Designing a minibinder against the Shiga toxin A subunit

This site on the Shiga toxin A subunit poses a mixed chemical problem. Its strands and helices place hydrophobic side chains among polar groups, so a binder must cover greasy surface while replacing the hydrogen bonds that those groups would otherwise make with water.

Target sequence: MINHYVLSLALALLPFAGYTADTSGSECAARGHYAEEMLLSAITKEGVNGIERDKTIVEVLNLSLVSDALAHQFAQKDAITGKGLLLKDYFDIYHNNGAMNLTVKYTYTNVKGAKNVYIVSSILNNDECSVRFNGYLTLSREF

Starting binder, 63 residues: MTIDSLLLSREVFPLVALKPGDRLRIPDDDGEFIEVTIDEPRPNGYSVTPADDEEAEELEPAA

Structure prediction before any mutation:
């Protein structure tokens, strides 16, 4: 269940040269990419099931550079909890290489037409979508 | 326990109008999430508290 390492290794391979090097919010927000995979993992643990995947609506709400202040706040928190990297190392990860904060709204529908609505925040950079998962809001939960 | 100084930066959800009572889940070290409730606006964001108000709905005496 937890043996998927494909994302980190795939970034090193030349066969994906057709991918845009400019990781876009729409690419990172797409179904099955990092932000949604983290969301689905979390809400499945909350008892959400029965999502009709072909009815999922994805809306990018914001994509903006990670500010000095935000990168520092995340780095400060993660240096305390993560052990093994210093604050300045986390800051570099969250602030450089084109790091951007992505905010996405996911609307899920089940077979009865009930809807769940979530907003996710995550950090992407020029190389990958999976820099940091910042959390999610539940705006509505009908199932 | 007294966990009352968690602060959520406004820049985490920059165009989302967060309101008191909104619930947010953020990751912890073990791949689990903690749930917090938005309390009040602050100059740099929002104060949040751990979401444990479900106990107020049930009269479960201390074991």
């Amino acid at each position: 269940m937890i043996n998927h390492y494909v994302l980190s290794l795939a970034l090193a391979l030349l066969p994906f040269a057709g991918y845009t090097a400019d990781t876009s919010g729409s690419e990172c927000a797409a179904r099955g990419h990092y932000a949604e995979e983290m969301l689905l993992s979390a809400i499945t643990k909350e008892g959400v099931n029965g999502i009709e995947r072909d009815k999922t609506i994805v809306e990018v709400l914001n994509l903006s550079l990670v500010s000095d202040a935000l990168a520092h706040q995340f780095a400060q928190k993660d240096a305390i909890t993560g052990k093994g990297l210093l604050l300045k190392d986390y800051f570099d990860i969250y602030h450089n290489n084109g790091a951007m904060n992505l905010t996405v709204k996911y609307t899920y529908t089940n077979v009865k037409g009930a809807k769940n609505v979530y907003i996710v925040s995550s950090i992407l950079n020029n190389d990958e979508c999976s820099v940091r998962f910042n959390g999610y809001l539940t705006l509505s939960r009908e199932f | 326990m007294t966990i009352d100084s968690l602060l959520l930066s406004r820049e985490v959800f920059p165009l989302v109008a967060l309101k008191p009572g909104d619930r947010l889940r953020i990751p912890d070290d073990d791949g689990e999430f903690i749930e917090v409730t938005i309390d009040e606006p602050r100059p740099n964001g929002y104060s949040v508290t751990p979401a444990d108000d479900e106990e107020a709905e049930e009269l479960e005496p201390a074991a």

All structures and binding effects described here are computed, and none comes from experiment.

In the starting model, the binder's loop from Glu11 to Leu18 lies across the target's strands. The binder's second strand, carrying Arg25 and Pro27, runs beside target residues Phe133 to Leu137, and its third strand contributes Phe33. Each mutant is built from and compared with the best design so far, called the template. Substitutions always refer to the binder.

1. Ala62Asp leaves predicted binding about the same. This loop position near the binder's C-terminus makes no persistent target contact as either alanine or aspartate, so the new charge probably stays in water. The starting design remains the template.

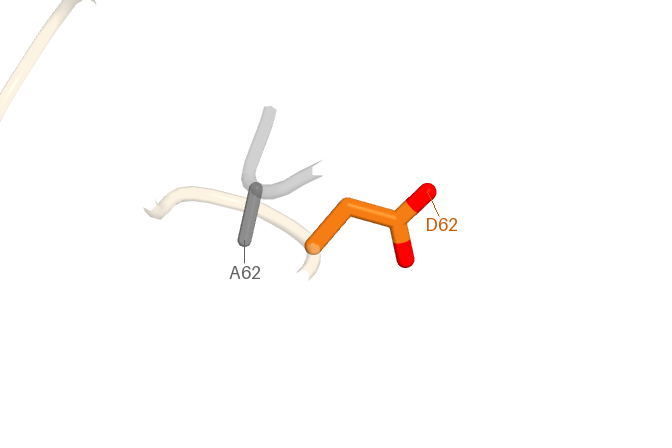
Ala62Asp, with the old binder overlaid on the new pose and no target residue near enough to draw; close-ups show old side chains in gray, new ones in orange and target residues in blue. In every panel, a dashed line is a polar contact in that particular model; a bond that most other predictions lack is treated as absent in the text.

2. Pro14Ala with Ala62Asp ranks worse and is not kept. In the template, loop residue Pro14 rests against target Asn62, while position 62 has no stable partner. The mutant cannot be placed reliably on the target, so its contacts are unknown. Ala62Asp was neutral alone, which casts suspicion on Pro14Ala, at least within this version of the loop.

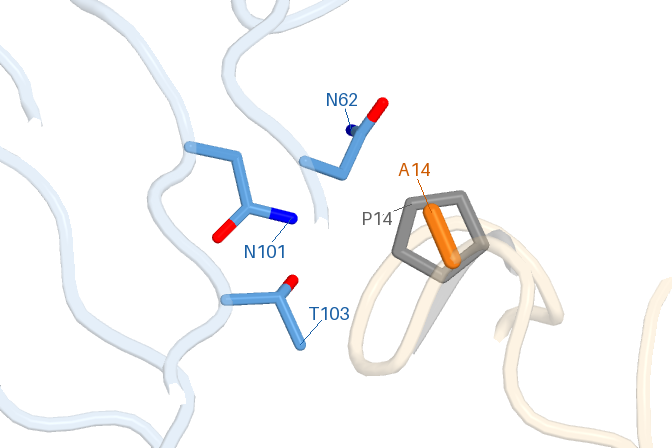
Pro14Ala beside target Asn62, Asn101 and Thr103.

3. Ser9Tyr and Arg23Tyr, in the first and second strands, make no appreciable difference to the ranking. Where Ser9 grazes target Leu70 and Gln73, the larger Tyr9 lies against both and reaches target Ala69. Position 23 stays at the fringe of target Leu137 and Thr138. Binder Val12 loses its contact with target Phe74, which may offset the added packing. The template is unchanged.

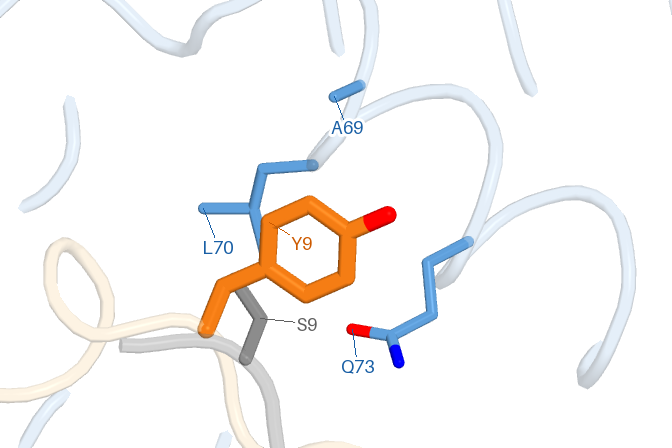
Ser9Tyr with target Ala69, Leu70 and Gln73.

4. Asp29Arg is disfavored by the calculation. Aspartate at this second-strand position sits against target Thr81, and arginine both reverses the charge and lengthens the side chain. No dependable binding geometry emerges for the mutant, so contacts cannot explain the decline. The template keeps Asp29.

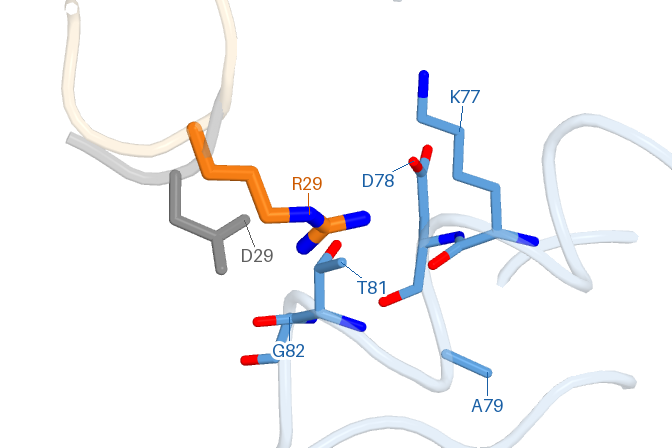
Asp29Arg overlaid on the earlier design's pose, near target Lys77, Asp78 and Thr81.

5. With Val16Met and Leu18Met, predicted affinity decreases. These loop residues originally meet target Ile119 and Leu137, respectively, and the mutant's placement is uncertain. Methionine is also hydrophobic, but its flexible, unbranched chain may cost more to hold still. The two effects cannot be separated, and neither substitution is retained.

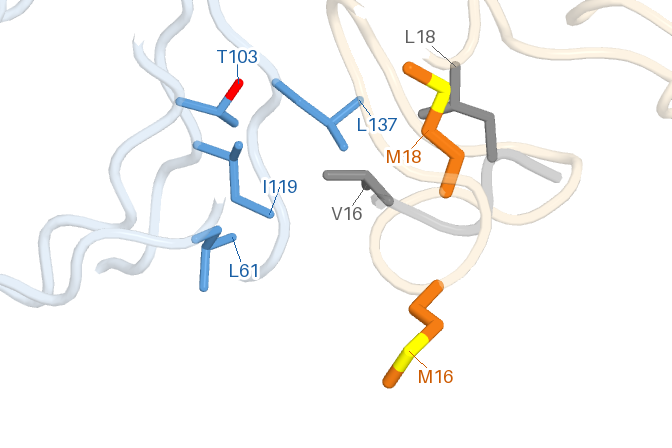
Val16Met and Leu18Met with target Leu61, Thr103, Ile119 and Leu137.

6. Val12Leu, Pro14Ala and Leu15Gly together are computed to be favorable. In the binder's loop, Leu12 keeps the contact with target Phe74 and the backbone hydrogen bond to target Ser121, and reaches target Asn134, though this model lacks its bond to target Asn101. Ala14 stays against target Asn62 and gains a backbone hydrogen bond to target Thr103, while Gly15 largely withdraws from Asn62. Elsewhere, binder Pro27 gains target Gly135, and binder Phe13 and Leu18 lose target Leu137.

Unlike proline, alanine has a backbone NH to donate, and a neighboring glycine may let the loop bend to use it. That could explain why Pro14Ala fares differently in mutant 2, but no single substitution can be credited. All three enter the template.

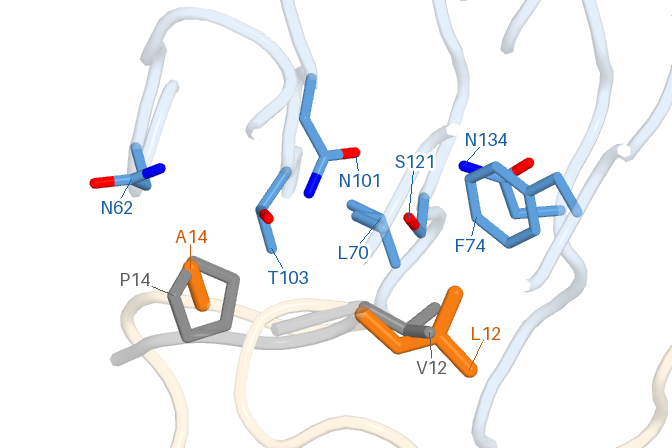
Val12Leu and Pro14Ala among target Asn62, Phe74, Asn101, Thr103, Ser121 and Asn134.

7. Phe13Asp with Pro27Tyr is predicted to bind far worse. The template's Phe13 covers target Ile119, Val120, Ser121, Gly135 and Tyr136. Its Pro27 fits against target Phe133, Asn134 and Gly135, with a backbone hydrogen bond to target Lys77. The mutant has no trustworthy pose. Burying a carboxylate on a largely nonpolar patch would be costly, and tyrosine may be too bulky for the proline's place. Both are discarded.

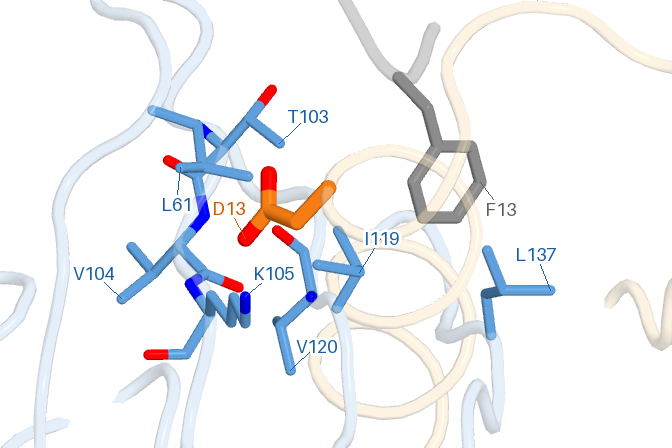
Phe13Asp overlaid on the earlier design's pose, with target residues including Lys105, Ile119, Val120 and Leu137.

8. Asp29Arg paired with Ala63Leu ranks better. Arg29 touches target Thr81 as aspartate did, the terminal residue 63 has no lasting contact in either form, and binder Pro27 loses target Gly135. These contacts do not explain the gain. Since Asp29Arg alone was unfavorable in mutant 4, the remodeled loop or Leu63 may make the difference. Both substitutions are carried forward.

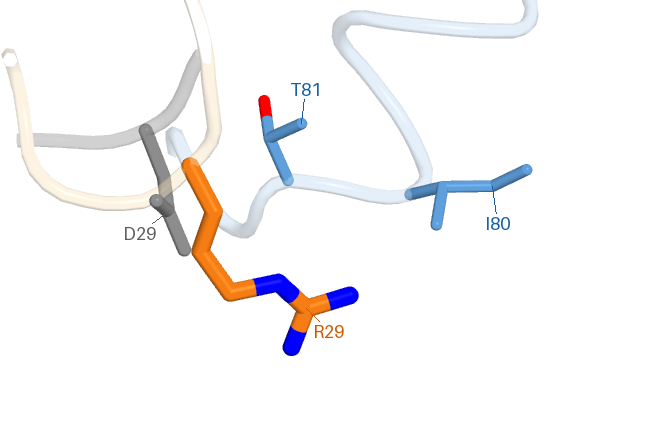
Asp29Arg next to target Ile80 and Thr81.

9. Asp22Lys, Leu24Val and Arg29Asn, all in the second strand, are computed to be unfavorable. Lys22 gives up aspartate's contact with target Leu137 and only brushes target Leu139. Val24 still meets target Leu137, which binder Phe13 now also reaches, and Asn29 still meets target Thr81. Position 22 shows the clearest loss, but the altered charges could also matter. The template stands.

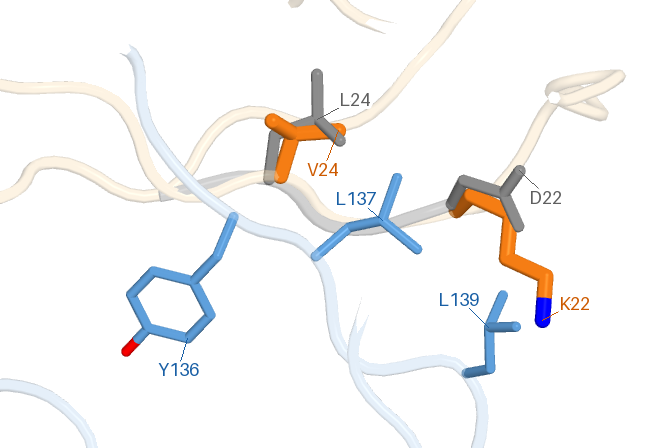
Leu24Val and Asp22Lys with target Tyr136, Leu137 and Leu139.

10. On introducing Glu11Val and Ala14Leu, predicted affinity decreases sharply. In the template loop, Glu11 hydrogen-bonds to target Ser67, lies against target Leu70 and makes a backbone bond to target Asn101, while Ala14 engages target Asn62 and Thr103. The mutant's binding mode is unresolved. Valine's side chain cannot hydrogen-bond, and leucine may crowd the close approach at position 14. Neither is adopted.

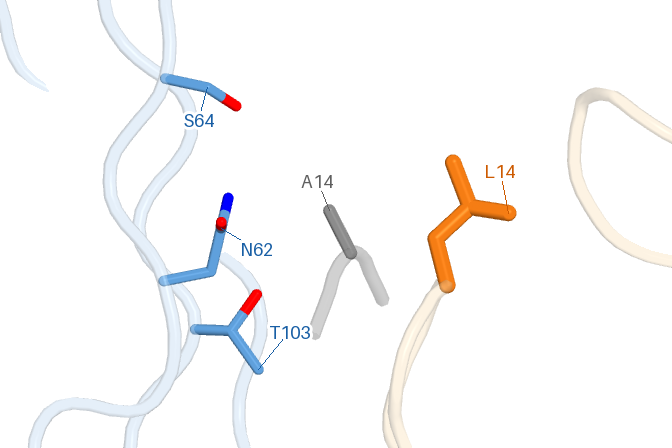
Ala14Leu overlaid on the earlier design's pose, beside target Asn62, Ser64 and Thr103.

11. Leu8Ala with Leu12Pro is strongly disfavored by the calculation. First-strand position 8 only skims target Gln73 before and after. Pro12 keeps target Phe74, trades target Asn134 for Leu70, and adds target Thr103 to its backbone hydrogen-bond partners. Binder Phe13 loses target Val120, although it and binder Leu18 gain target Leu137. So large a decline is not evident from these contacts. Proline may strain the loop, or alanine may weaken the binder's fold, and the pair is dropped.

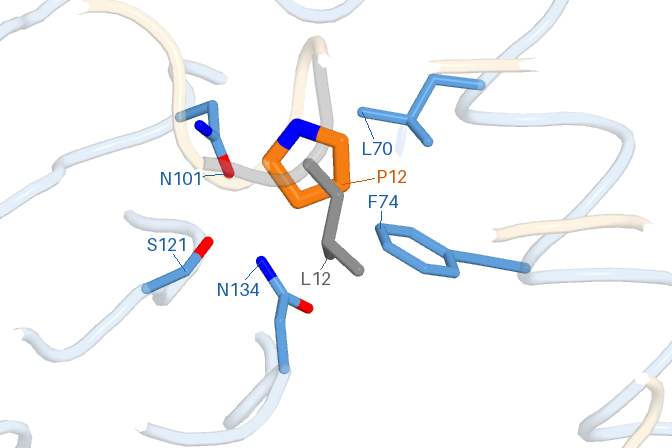
Leu12Pro among target Leu70, Phe74, Asn101, Ser121 and Asn134.

12. The mutant combining Glu11Tyr and Phe13Tyr ranks far worse. It cannot be positioned with confidence, leaving only the old contacts as a guide. A bulky ring replaces the carboxylate that bonds to target Ser67, and position 13 brings a hydroxyl toward the patch around target Ile119 and Val120, where it may lack a partner. Either could be responsible, and the template is retained.

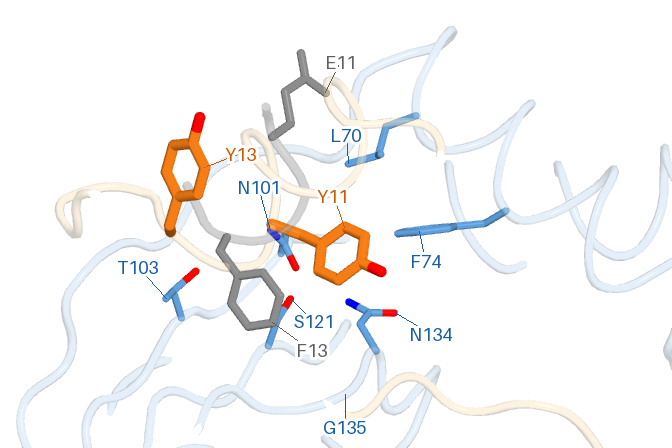
Phe13Tyr and Glu11Tyr with target residues including Leu70, Asn101, Ser121 and Gly135.

13. Phe33Val is predicted to bind worse. From the third strand, the phenylalanine ring reaches target Ala42 and Phe133, whereas the shorter valine holds no consistent contact. Lost hydrophobic packing may contribute, although this one comparison does not show that every small residue would carry the same cost. Phe33 stays.

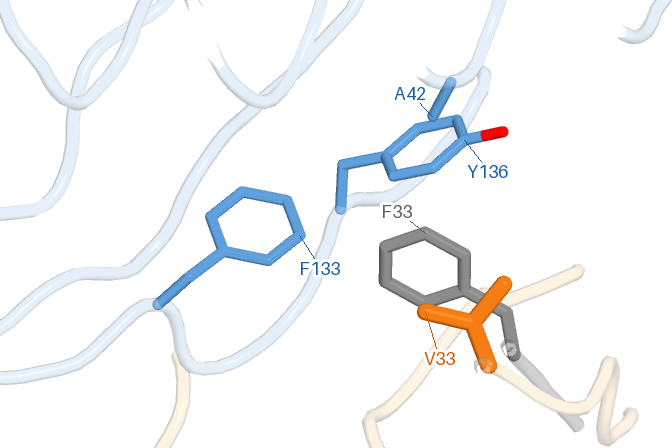
Phe33Val facing target Ala42, Phe133 and Tyr136.

14. Phe33Thr, Thr37Val and Leu63Ala together rank about level with the template. Thr33 loses the ring's contacts just as valine did, and neither third-strand position 37 nor terminal position 63 engages the target. Binder Arg23, however, gains a backbone-to-backbone hydrogen bond with target Thr138. That bond or the accompanying substitutions may compensate, or threonine may tolerate exposure better than valine. None is carried forward.

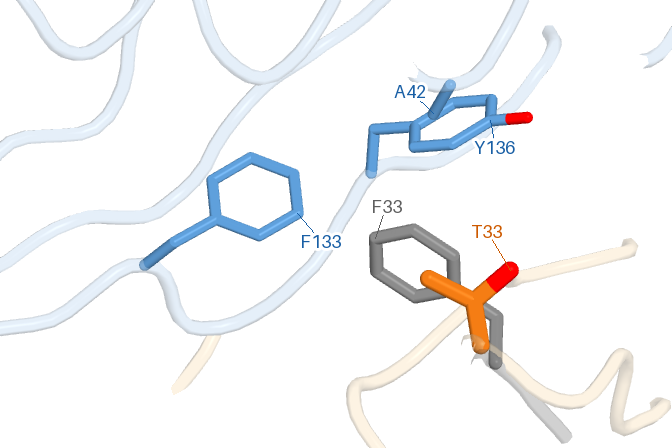
Phe33Thr facing target Ala42, Phe133 and Tyr136.

15. Leu7Phe with Ile38Val is favored by the calculation. In the first strand, Leu7 makes a backbone hydrogen bond to target Gln73, whereas Phe7 only grazes that residue. Third-strand position 38 has no regular target contact either way. The interface offers no explanation, though a larger and a smaller hydrophobic residue might repack the binder itself. This mutant becomes the template.

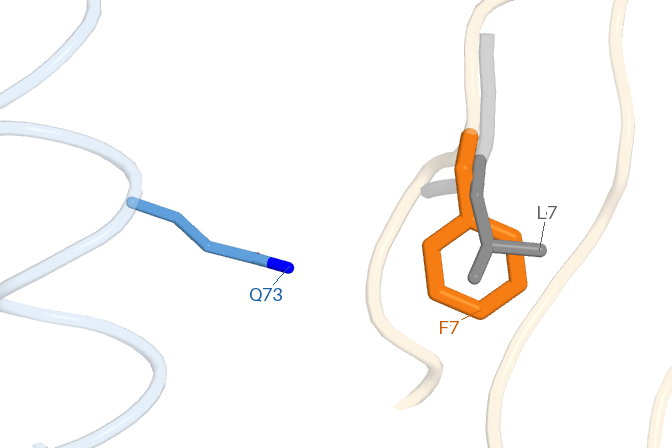
Leu7Phe near target Gln73.

16. For Ala14Pro with Lys19Glu, predicted affinity decreases. Pro14 rests against target Asn62 and Asn101 but lacks alanine's backbone bond to target Thr103, as expected for a residue without an NH. Loop position 19 remains unengaged. Binder Phe13 loses target Gly135, while binder Leu18 and Arg23 gain contacts with target Leu137 and Thr138, respectively. The result fits a useful hydrogen bond at position 14 in the remodeled loop, though the charge reversal may contribute. Neither substitution is kept.

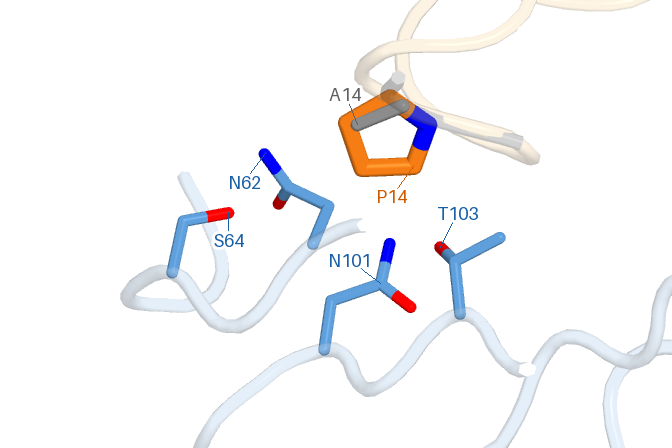
Ala14Pro with target Asn62, Ser64, Asn101 and Thr103.

17. Leu24Val is predicted to bind better. Leucine presses against target Leu137, whereas valine makes only glancing contact with target Tyr136 and Leu137, so added packing is not the reason. Beta-branched residues favor extended backbones, and valine may steady the second strand. If so, the other substitutions or the earlier template masked that benefit in mutant 9. Val24 joins the template.

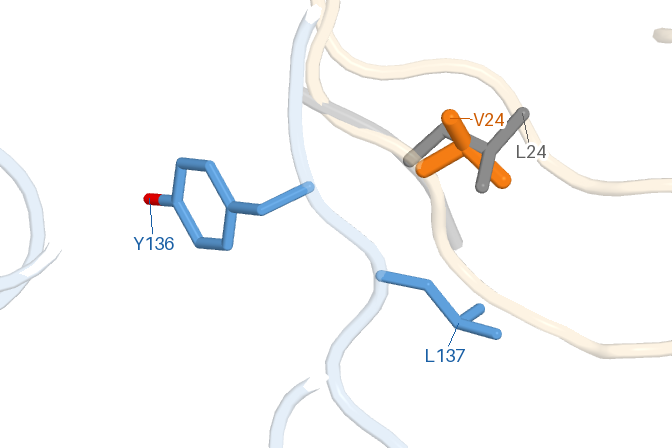
Leu24Val beside target Tyr136 and Leu137.

18. Asp53Glu, Glu55Ala and Ala62Asp are computed to be roughly neutral. All lie in the binder's acidic C-terminal region, and none holds a target contact before or after substitution. Rearranging charges there probably matters little to the interface, and the template stays as it is.

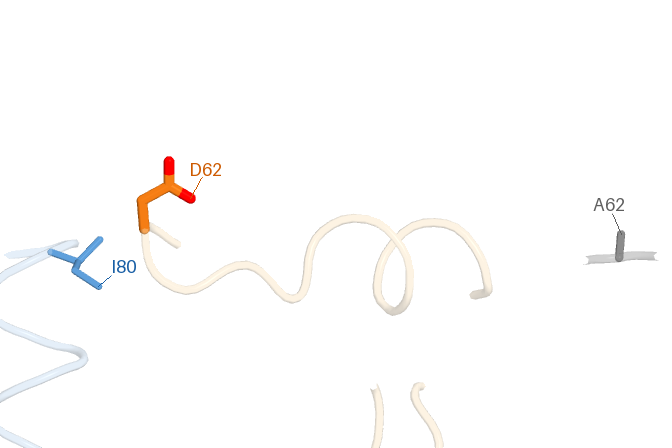
Ala62Asp, with the old binder overlaid on the new pose and target Ile80 drawn.

19. Phe33Thr with Asp53Glu leaves the ranking essentially unchanged. Thr33 gives up the ring's contacts with target Ala42, Phe133 and Tyr136, and position 53 still has no partner. Binder Leu18 and Val24 now settle against target Leu137, perhaps making up the loss. The substitutions are not adopted.

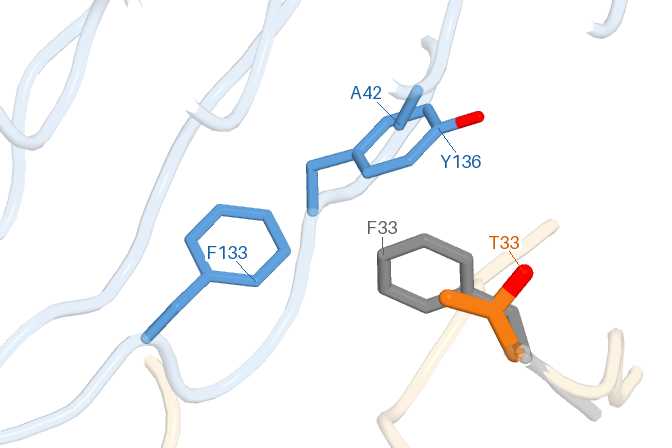
Phe33Thr with target Ala42, Phe133 and Tyr136.

The best design overall is mutant 17, which carries Leu7Phe, Val12Leu, Pro14Ala, Leu15Gly, Leu24Val, Asp29Arg, Ile38Val and Ala63Leu. It is predicted to bind far better than the starting design, and its interface is modeled with confidence.

Final sequence: MTIDSLFLSRELFAGVALKPGDRVRIPDRDGEFIEVTVDEPRPNGYSVTPADDEEAEELEPAL

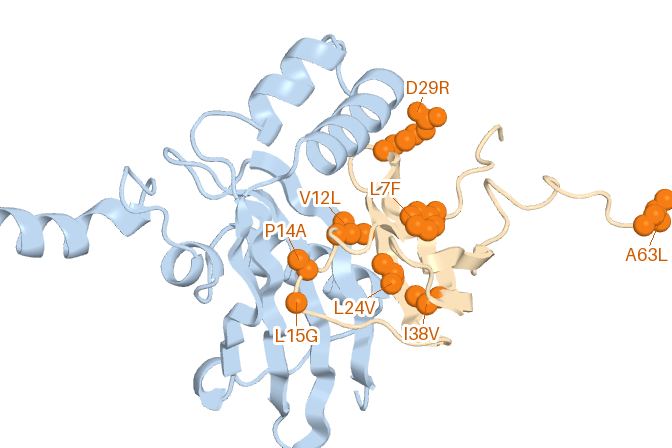
The whole final complex, with the target in pale blue, the binder in pale orange and side chains that differ from the start as orange spheres.

The predictions favor a binder whose loop combines hydrophobic packing with backbone hydrogen bonds. Position 11 suits a hydrogen-bonding side chain, with glutamate meeting target Ser67. Position 12 suits an aliphatic residue against target Phe74, and position 13 a nonpolar aromatic ring over the patch around target Ile119, Val120 and Tyr136. A small alanine at 14, alongside Leu12 and Gly15, lets the backbone bond to target Thr103, while the branched Val16 covers target Ile119.

Along the binder's second strand, Arg23 and Arg25 pair backbones with target Thr138 and Tyr136, Arg25 forms a salt bridge with target Glu46, and the compact Pro27 fits against target Phe133 to Gly135. Arg25 is never varied, so its importance is inferred from structure alone. Valine is favored over leucine at 24. Binder Phe33 adds aromatic packing and is preferred to valine, although threonine is tolerated in the combinations tried.

The calculations most strongly disfavor mutants that replace Glu11 or Phe13, put proline at 12, or add bulk at 14 or 27, though each of these warnings comes from paired substitutions. They also show that more contact need not mean better predicted binding, since several favored mutants add nothing visible to the interface.